Nanobody mutations against a Caudoviricetes coil containing protein

The target is a coil containing protein from an unclassified Caudoviricetes virus, possibly a single domain of it: MNSLKIKTAIRCETCGDKIKRTKTIKVTASSEQEAKTEAANKIQAWKETLKGQDCAFCKRIKKELAE

The starting binder is a 126-residue nanobody (VHH): EVQLLESGGGLVQAGDSLRLSCAASGRTYDLFYLGWFRQAPGKEREFVAAILVRVGTPYYADSVKGRFTISRDNAKNTVYLQMNSLKPEDTAIYYCAADDYYSVDGEYGADMFDYWGQGTQVTVSS

Computed backbone of the complex, before any changes:
Amino acid sequence: MNSLKIKTAIRCETCGDKIKRTKTIKVTASSEQEAKTEAANKIQAWKETLKGQDCAFCKRIKKELAE
Amino acid sequence: EVQLLESGGGLVQAGDSLRLSCAASGRTYDLFYLGWFRQAPGKEREFVAAILVRVGTPYYADSVKGRFTISRDNAKNTVYLQMNSLKPEDTAIYYCAADDYYSVDGEYGADMFDYWGQGTQVTVSS
């Protein structure tokens, strides 16, 4: 089982500031071709979860306003 | 954690060459990238060059392609920046930088790198 540490840049949904996001994905496939496909799918799925995210500052402000 | 130590900066004339070195120590096994950024007075830190630590593939900013060469010494965890045909606009503090995450989007901005050296001054007089 192999771990791959990956990063991407996104933009805060509220203020537009650039944000580094990181993740460690695990690749379990035994063949090189299957491993590449598995990694690509997991990278894409992860990038979908990052859409519409706010930076730490904007998240804090929104949380404080909701209280 | 990773420590980075730059050396080789100095004062040179336009057209001269200079070689910078960056020695990495600490937990260097996990590093994906070693590279160089620079910051001129009043400007943001900008990408210069980086190398994939394990395979040696180099990447360059357009402004330095053909003049600068990044290389590595695997035995010493050291990277070099050979700077040829220097211009006054290359005057800056040069920082060694490193990161242990693989970029899935090819982004090499300063905010994408976690480890930094203290910097070495390069001054190119006309």

The site consists of target strand residues L4 to A9, K18, K20 and T22, together with helix residues I43 and K47. It is rich in lysine, and the starting binder meets it with an acidic CDR3, pairing backbone to backbone with target K5 and K7. Residues are numbered sequentially along each chain, not by an antibody scheme. Nothing here has been measured: all structures and effects on binding are computed. Each candidate is built on, and compared with, the best design so far, called the incumbent.

The first candidate carries E107T, replacing a glutamate that forms a salt bridge with target K18. The mutation is predicted to diminish binding. No reliable pose emerges, perhaps because a short, neutral threonine cannot supply the charge that pairs with the lysine.

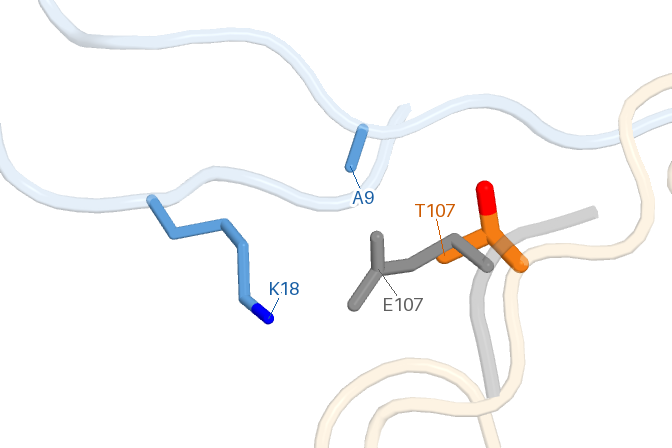
E107T overlaid on the incumbent's pose near target A9 and K18, with the old side chain gray, the new one orange and target residues blue. Here and below, any dashes link polar atoms that lie close in one sampled model; the text counts only contacts that most of the models share.

Y101H comes paired with E107D. Y101 lies against target K5, I6, K7 and T22, while E107 pairs with K18. Together they are predicted to boost binding, and the candidate becomes the incumbent. The smaller histidine ring touches the same four residues, and the shorter acid keeps the salt bridge. Binder D30 gains a bridge to target K5, and binder M112 reaches target K18. The loop may fit more closely, though neither mutation can be credited alone.

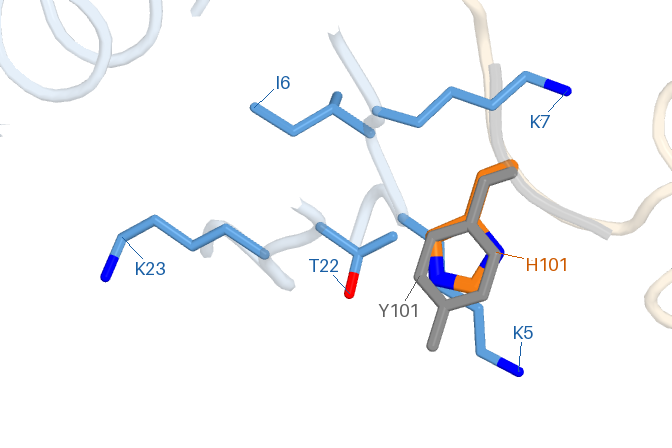
Y101H among target K5, I6, K7, T22 and K23.

D107G and D111G replace two aspartates that both pair with target K18. Predicted binding diminishes sharply, and the complex cannot be placed with confidence. Removing both charges probably leaves K18 without a partner, and two glycines may also loosen the loop.

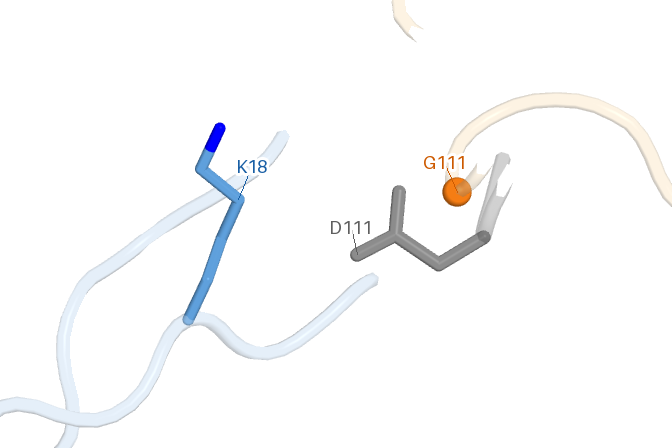
D111G beside target K18.

S103L puts a larger, hydrophobic side chain where serine rests against target K7. On this incumbent it is predicted to diminish binding greatly. There is no dependable pose, so the contacts offer no explanation.

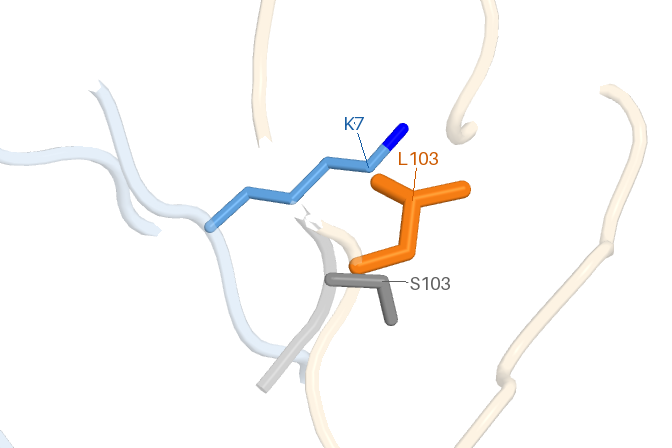
S103L overlaid on the incumbent's pose beside target K7.

The next candidate combines D99A and D114G, at residues that form salt bridges with target K7 and K20, respectively. A large drop in binding is predicted. The binder finds no convincing pose, plausibly because it loses acidic partners for two lysines at once, although the pair does not show which matters more.

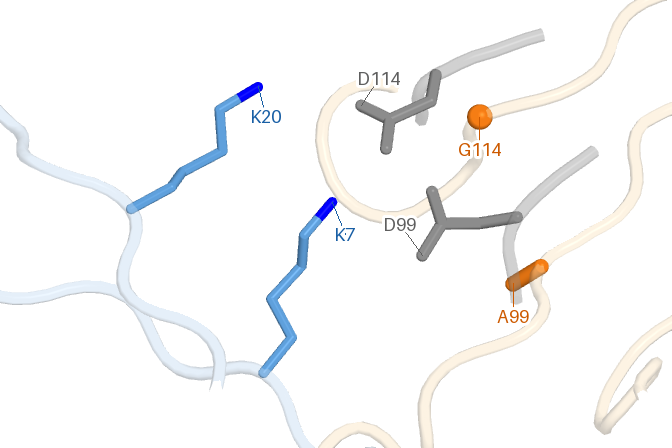
D99A and D114G with target K7 and K20.

D100K and D114T change the aspartates paired with target K5 and K20, respectively. The combination is predicted to boost binding and is carried forward. K100 only grazes target K5, and T114 only grazes target K20. Binder M112 loses its contact with target K18, while binder D105 gains a salt bridge to K47 on the target helix. That bridge may help offset the losses, but the contacts do not fully explain the gain. The acids at 100 and 114 appear dispensable, which points toward D99A or the glycine in the preceding candidate's decline.

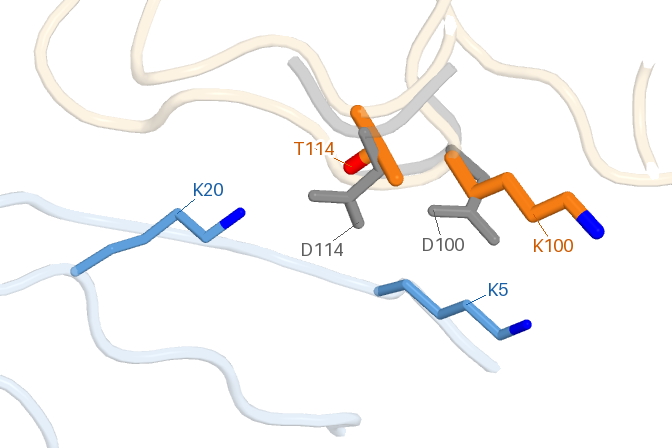
D100K and D114T with target K5 and K20.

In CDR1, F32L replaces a phenylalanine in light contact with target L4. This is predicted to diminish binding. The leucine brushes target K5 instead, and the bridge from binder D105 to target K47 disappears. The larger ring may help position the binder despite making little direct contact.

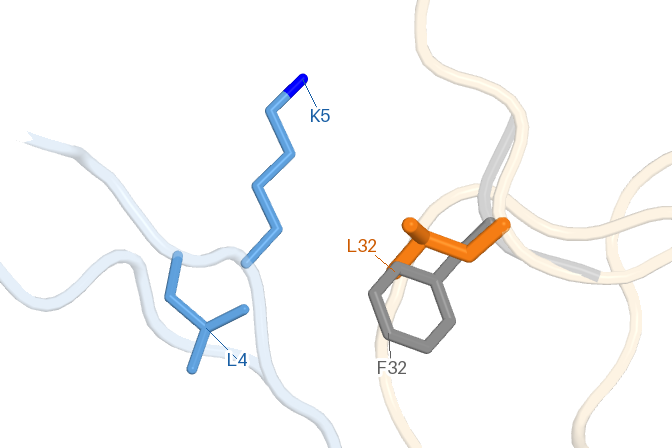
F32L near target L4 and K5.

L52D introduces an acid in CDR2, at a position with no consistent target contact. Predicted binding is essentially unchanged, and the incumbent stays. D52 makes no lasting contact either, although binder Y102 now touches target L4. Extra negative charge seems to offer little when it has no lysine to pair with.

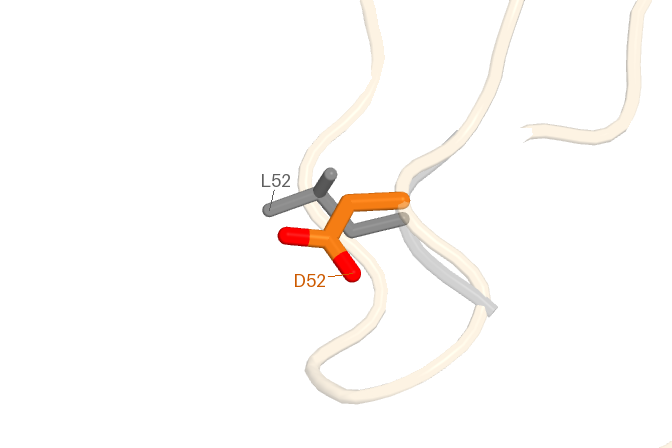
L52D, with no target residue close enough to be drawn.

D99E and D107E each add a methylene group to an acid, the first paired with target K7 and the second with K18. The pair is predicted to diminish binding substantially. E99 keeps its bridge and lies against K7, but E107 no longer holds on to the target. Binder S103 loses target K7 and binder M112 loses target A9, while new contacts run from binder Y102 to target L4 and from binder D111 to target K20. Glutamate at 107 did reach K18 in the starting design, so the likely trouble is how the longer side chains fit this version of the loop.

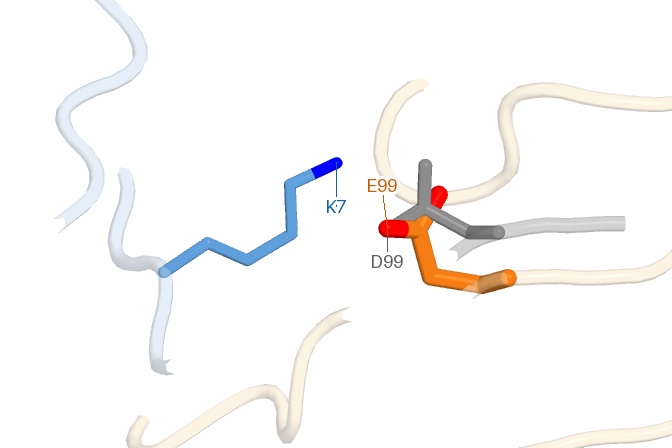
D99E beside target K7.

Y102L is tested with D111N. Y102 makes backbone hydrogen bonds with target K5 and K7 and leans on I6, while D111 both touches and forms a salt bridge with target K18. The model predicts greatly diminished binding and gives no trustworthy pose. Losing the aromatic ring could unsettle the strand pairing, and asparagine lacks the charge for K18, but the two effects cannot be separated.

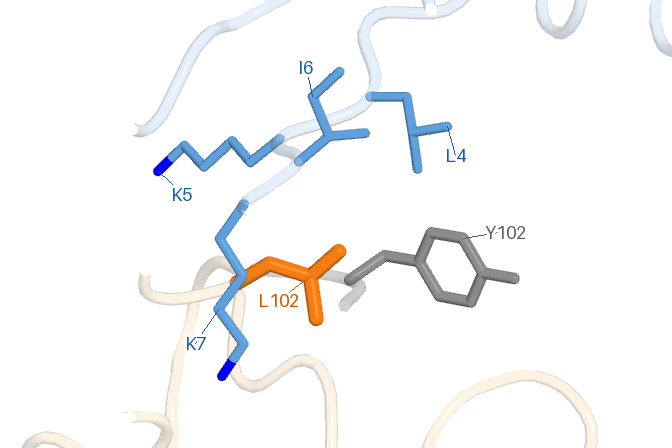
Y102L overlaid on the incumbent's pose near target L4, K5, I6 and K7.

Y102F removes the hydroxyl from the same tyrosine and comes with M112E. The methionine lies across target K7, T8, A9 and K20, with a backbone hydrogen bond to K7. This candidate is predicted to diminish binding. F102 preserves the tyrosine's contacts. E112 keeps the hydrogen bond and forms salt bridges with target K7 and K18, but gives up T8, A9 and K20. Binder D111 gains a backbone hydrogen bond to target K20 and fits less closely against K18. The new charge pairs probably fail to repay the lost nonpolar contact, though Y102F may contribute.

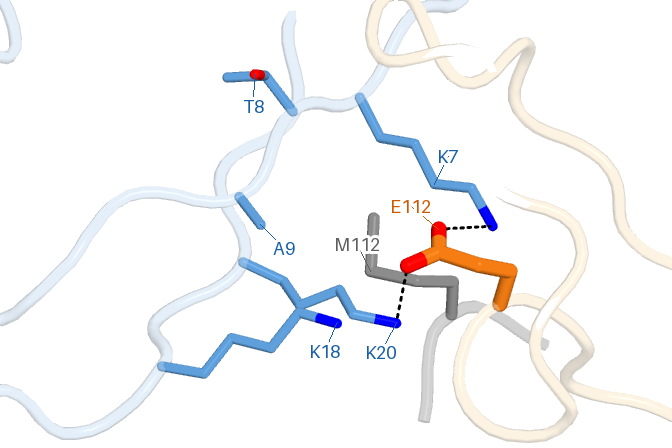
M112E among target K7, T8, A9, K18 and K20.

D99S and D105A remove two acids. D99 pairs with target K7, and D105 hydrogen bonds to target T8 and the backbone of A9 while bridging to K47. Binding is predicted to diminish steeply, with no well-defined pose. Alanine can make none of those polar side-chain contacts and serine has no charge, so both may contribute.

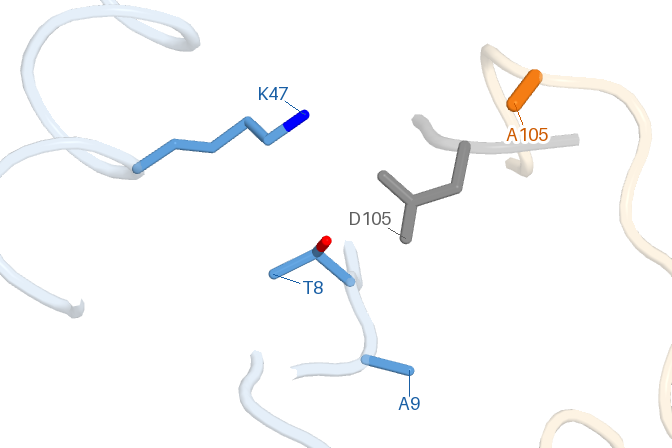
D105A overlaid on the incumbent's pose near target T8, A9 and K47.

S103L is tried again, now alongside the incumbent's K100 and T114, with the serine still resting on target K7. Here it is predicted to boost binding, and the candidate takes over as incumbent. L103 also lies against K7. Binder Y102 gains target L4, binder D111 gains a backbone hydrogen bond to target K20, and binder M112 loses target T8. Leucine may suit the hydrocarbon stem of the lysine, but given the opposite result earlier, any benefit seems to depend on the rest of the loop.

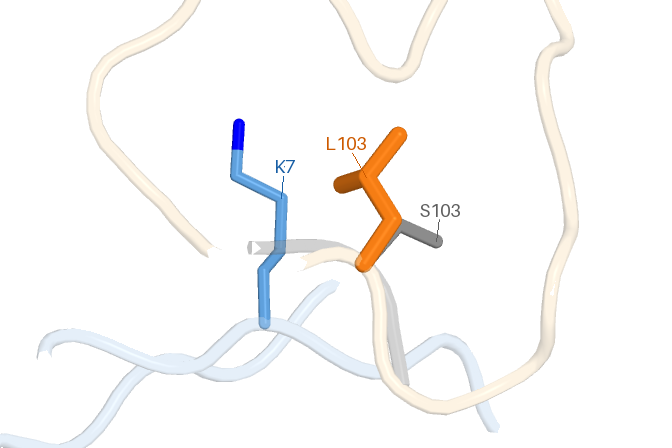
S103L beside target K7.

D111Y is combined with T114N. D111 holds target K18 by a salt bridge and K20 by a backbone hydrogen bond, while T114 makes slight contact with target K7. Binding is predicted to stay about level, so neither is kept. Y111 lies against K18 and K20 and retains the hydrogen bond, N114 skims K7 and K20, and binder M112 regains target T8. Both salt bridges to K18 are gone, including that from binder D107. Aromatic contact with the lysine stems may compensate.

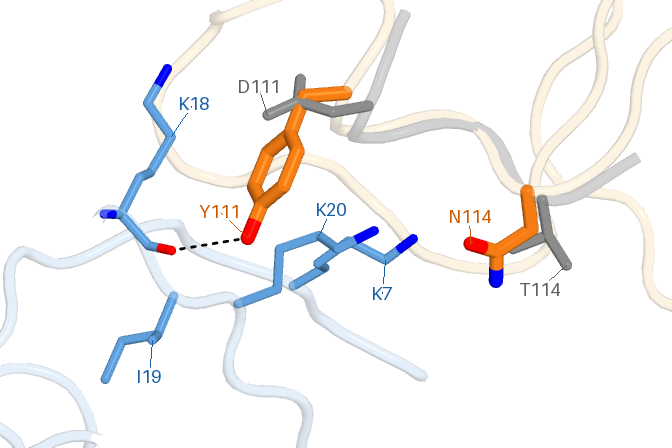
D111Y and T114N near target K7, K18, I19 and K20.

D105G and D107S replace the acid that links target T8, A9 and K47 and the one paired with target K18. The prediction is a severe loss of binding, and the pose becomes uncertain. Since the preceding candidate tolerates losing the bridge from D107, the loss of the D105 network is a plausible cause, although it is not isolated.

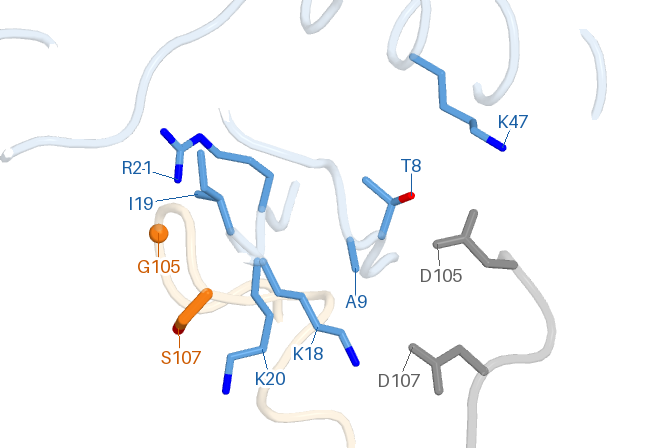
D105G and D107S overlaid on the incumbent's pose near target T8, A9, K18, K20 and K47.

D111W and M112L alter neighboring residues, the aspartate at target K18 and K20 and the methionine covering target K7, A9 and K20. No appreciable change in binding is predicted, and the incumbent stands. W111 spreads over target A9, K18, I19 and K20, while L112 retains K7 and K20, and both keep their backbone hydrogen bonds. The salt bridges from binder 107 and 111 to K18 again vanish, suggesting that a broad ring can stand in for them.

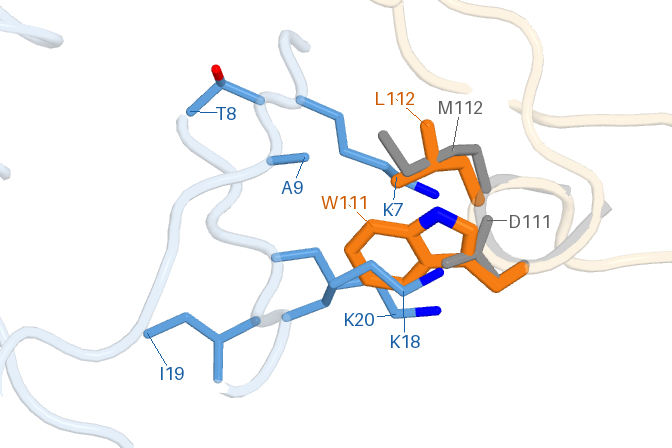
D111W and M112L near target K7, T8, A9, K18, I19 and K20.

D99N swaps the aspartate paired with target K7 for an amide of similar size. It is predicted to diminish binding. N99 makes only faint contact with K7, and because the shape hardly changes, the missing charge is the likely reason.

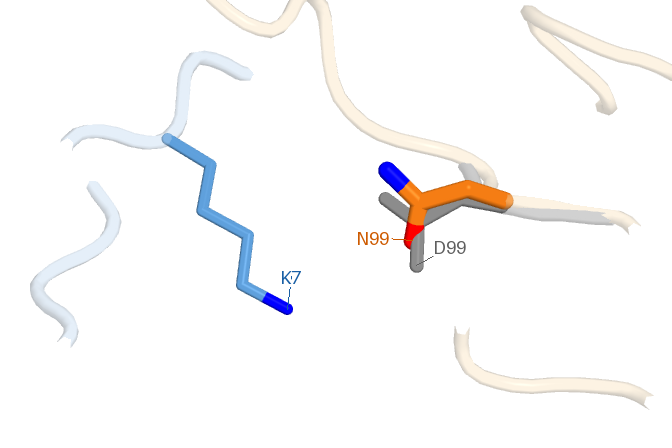
D99N beside target K7.

Y102G and V104I change the two residues that pair backbone to backbone with the target strand. Y102 also touches target L4, I6 and I43, and V104 sits against target I6, T8 and I43. The pair is predicted to diminish binding drastically, leaving no credible pose. Glycine removes the ring and is a poor strand former, while isoleucine may crowd the space that valine fills.

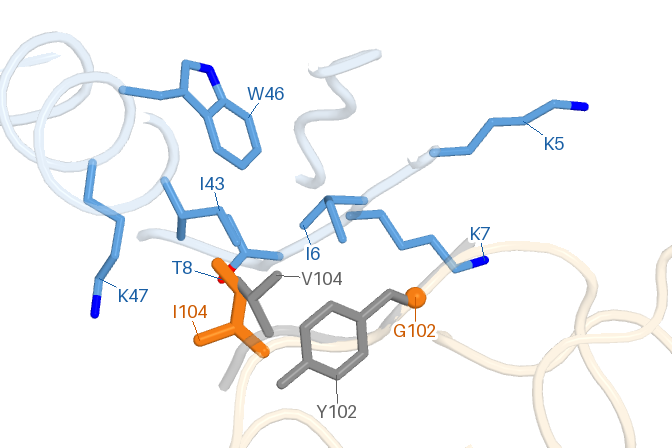
Y102G and V104I near target K5, I6, K7, T8, I43, W46 and K47.

The best design overall carries D100K, Y101H, S103L, E107D and D114T. It has a confidently modelled interface and is predicted to bind far better than the start. Its sequence is: EVQLLESGGGLVQAGDSLRLSCAASGRTYDLFYLGWFRQAPGKEREFVAAILVRVGTPYYADSVKGRFTISRDNAKNTVYLQMNSLKPEDTAIYYCAADKHYLVDGDYGADMFTYWGQGTQVTVSS

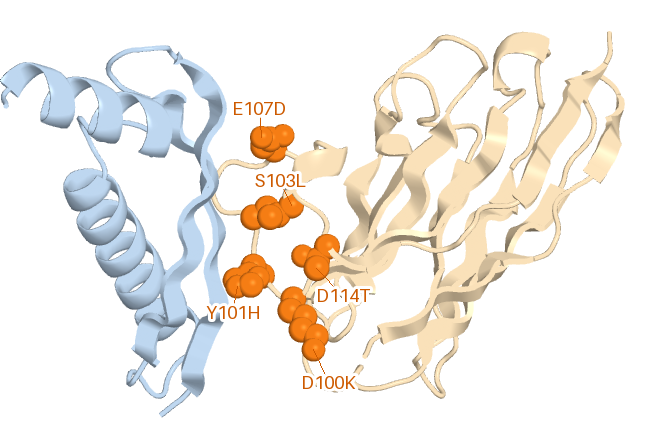
The final complex, with the target pale blue, the binder pale orange and the side chains that differ from the start as orange spheres.

For this target, the predictions favor a CDR3 that pairs with the strand at target K5 and K7, with an aromatic residue at binder 102 and valine at 104 covering the hydrophobic patch around target I6 and I43. Binder H101 lies across the strand, F32 touches target L4, and L103 suits target K7 in the loop that carries K100 and T114. Position 112 appears to prefer a hydrophobic side chain such as methionine.

The predictions also favor short, well-placed acids: binder D99 for target K7, D105 for T8, A9 and K47, and D107 for K18. Position 111 accepts either aspartate or, in the combinations tried, a large aromatic ring. Acids at 100 and 114 are not needed, and one at 52 adds nothing evident. The changes to avoid are neutralizing D99, replacing the acids at 105, 107 or 111 with small neutral residues, lengthening D99 and D107 together, and removing the rings at 32 or 102, although several of these warnings rest only on paired mutations.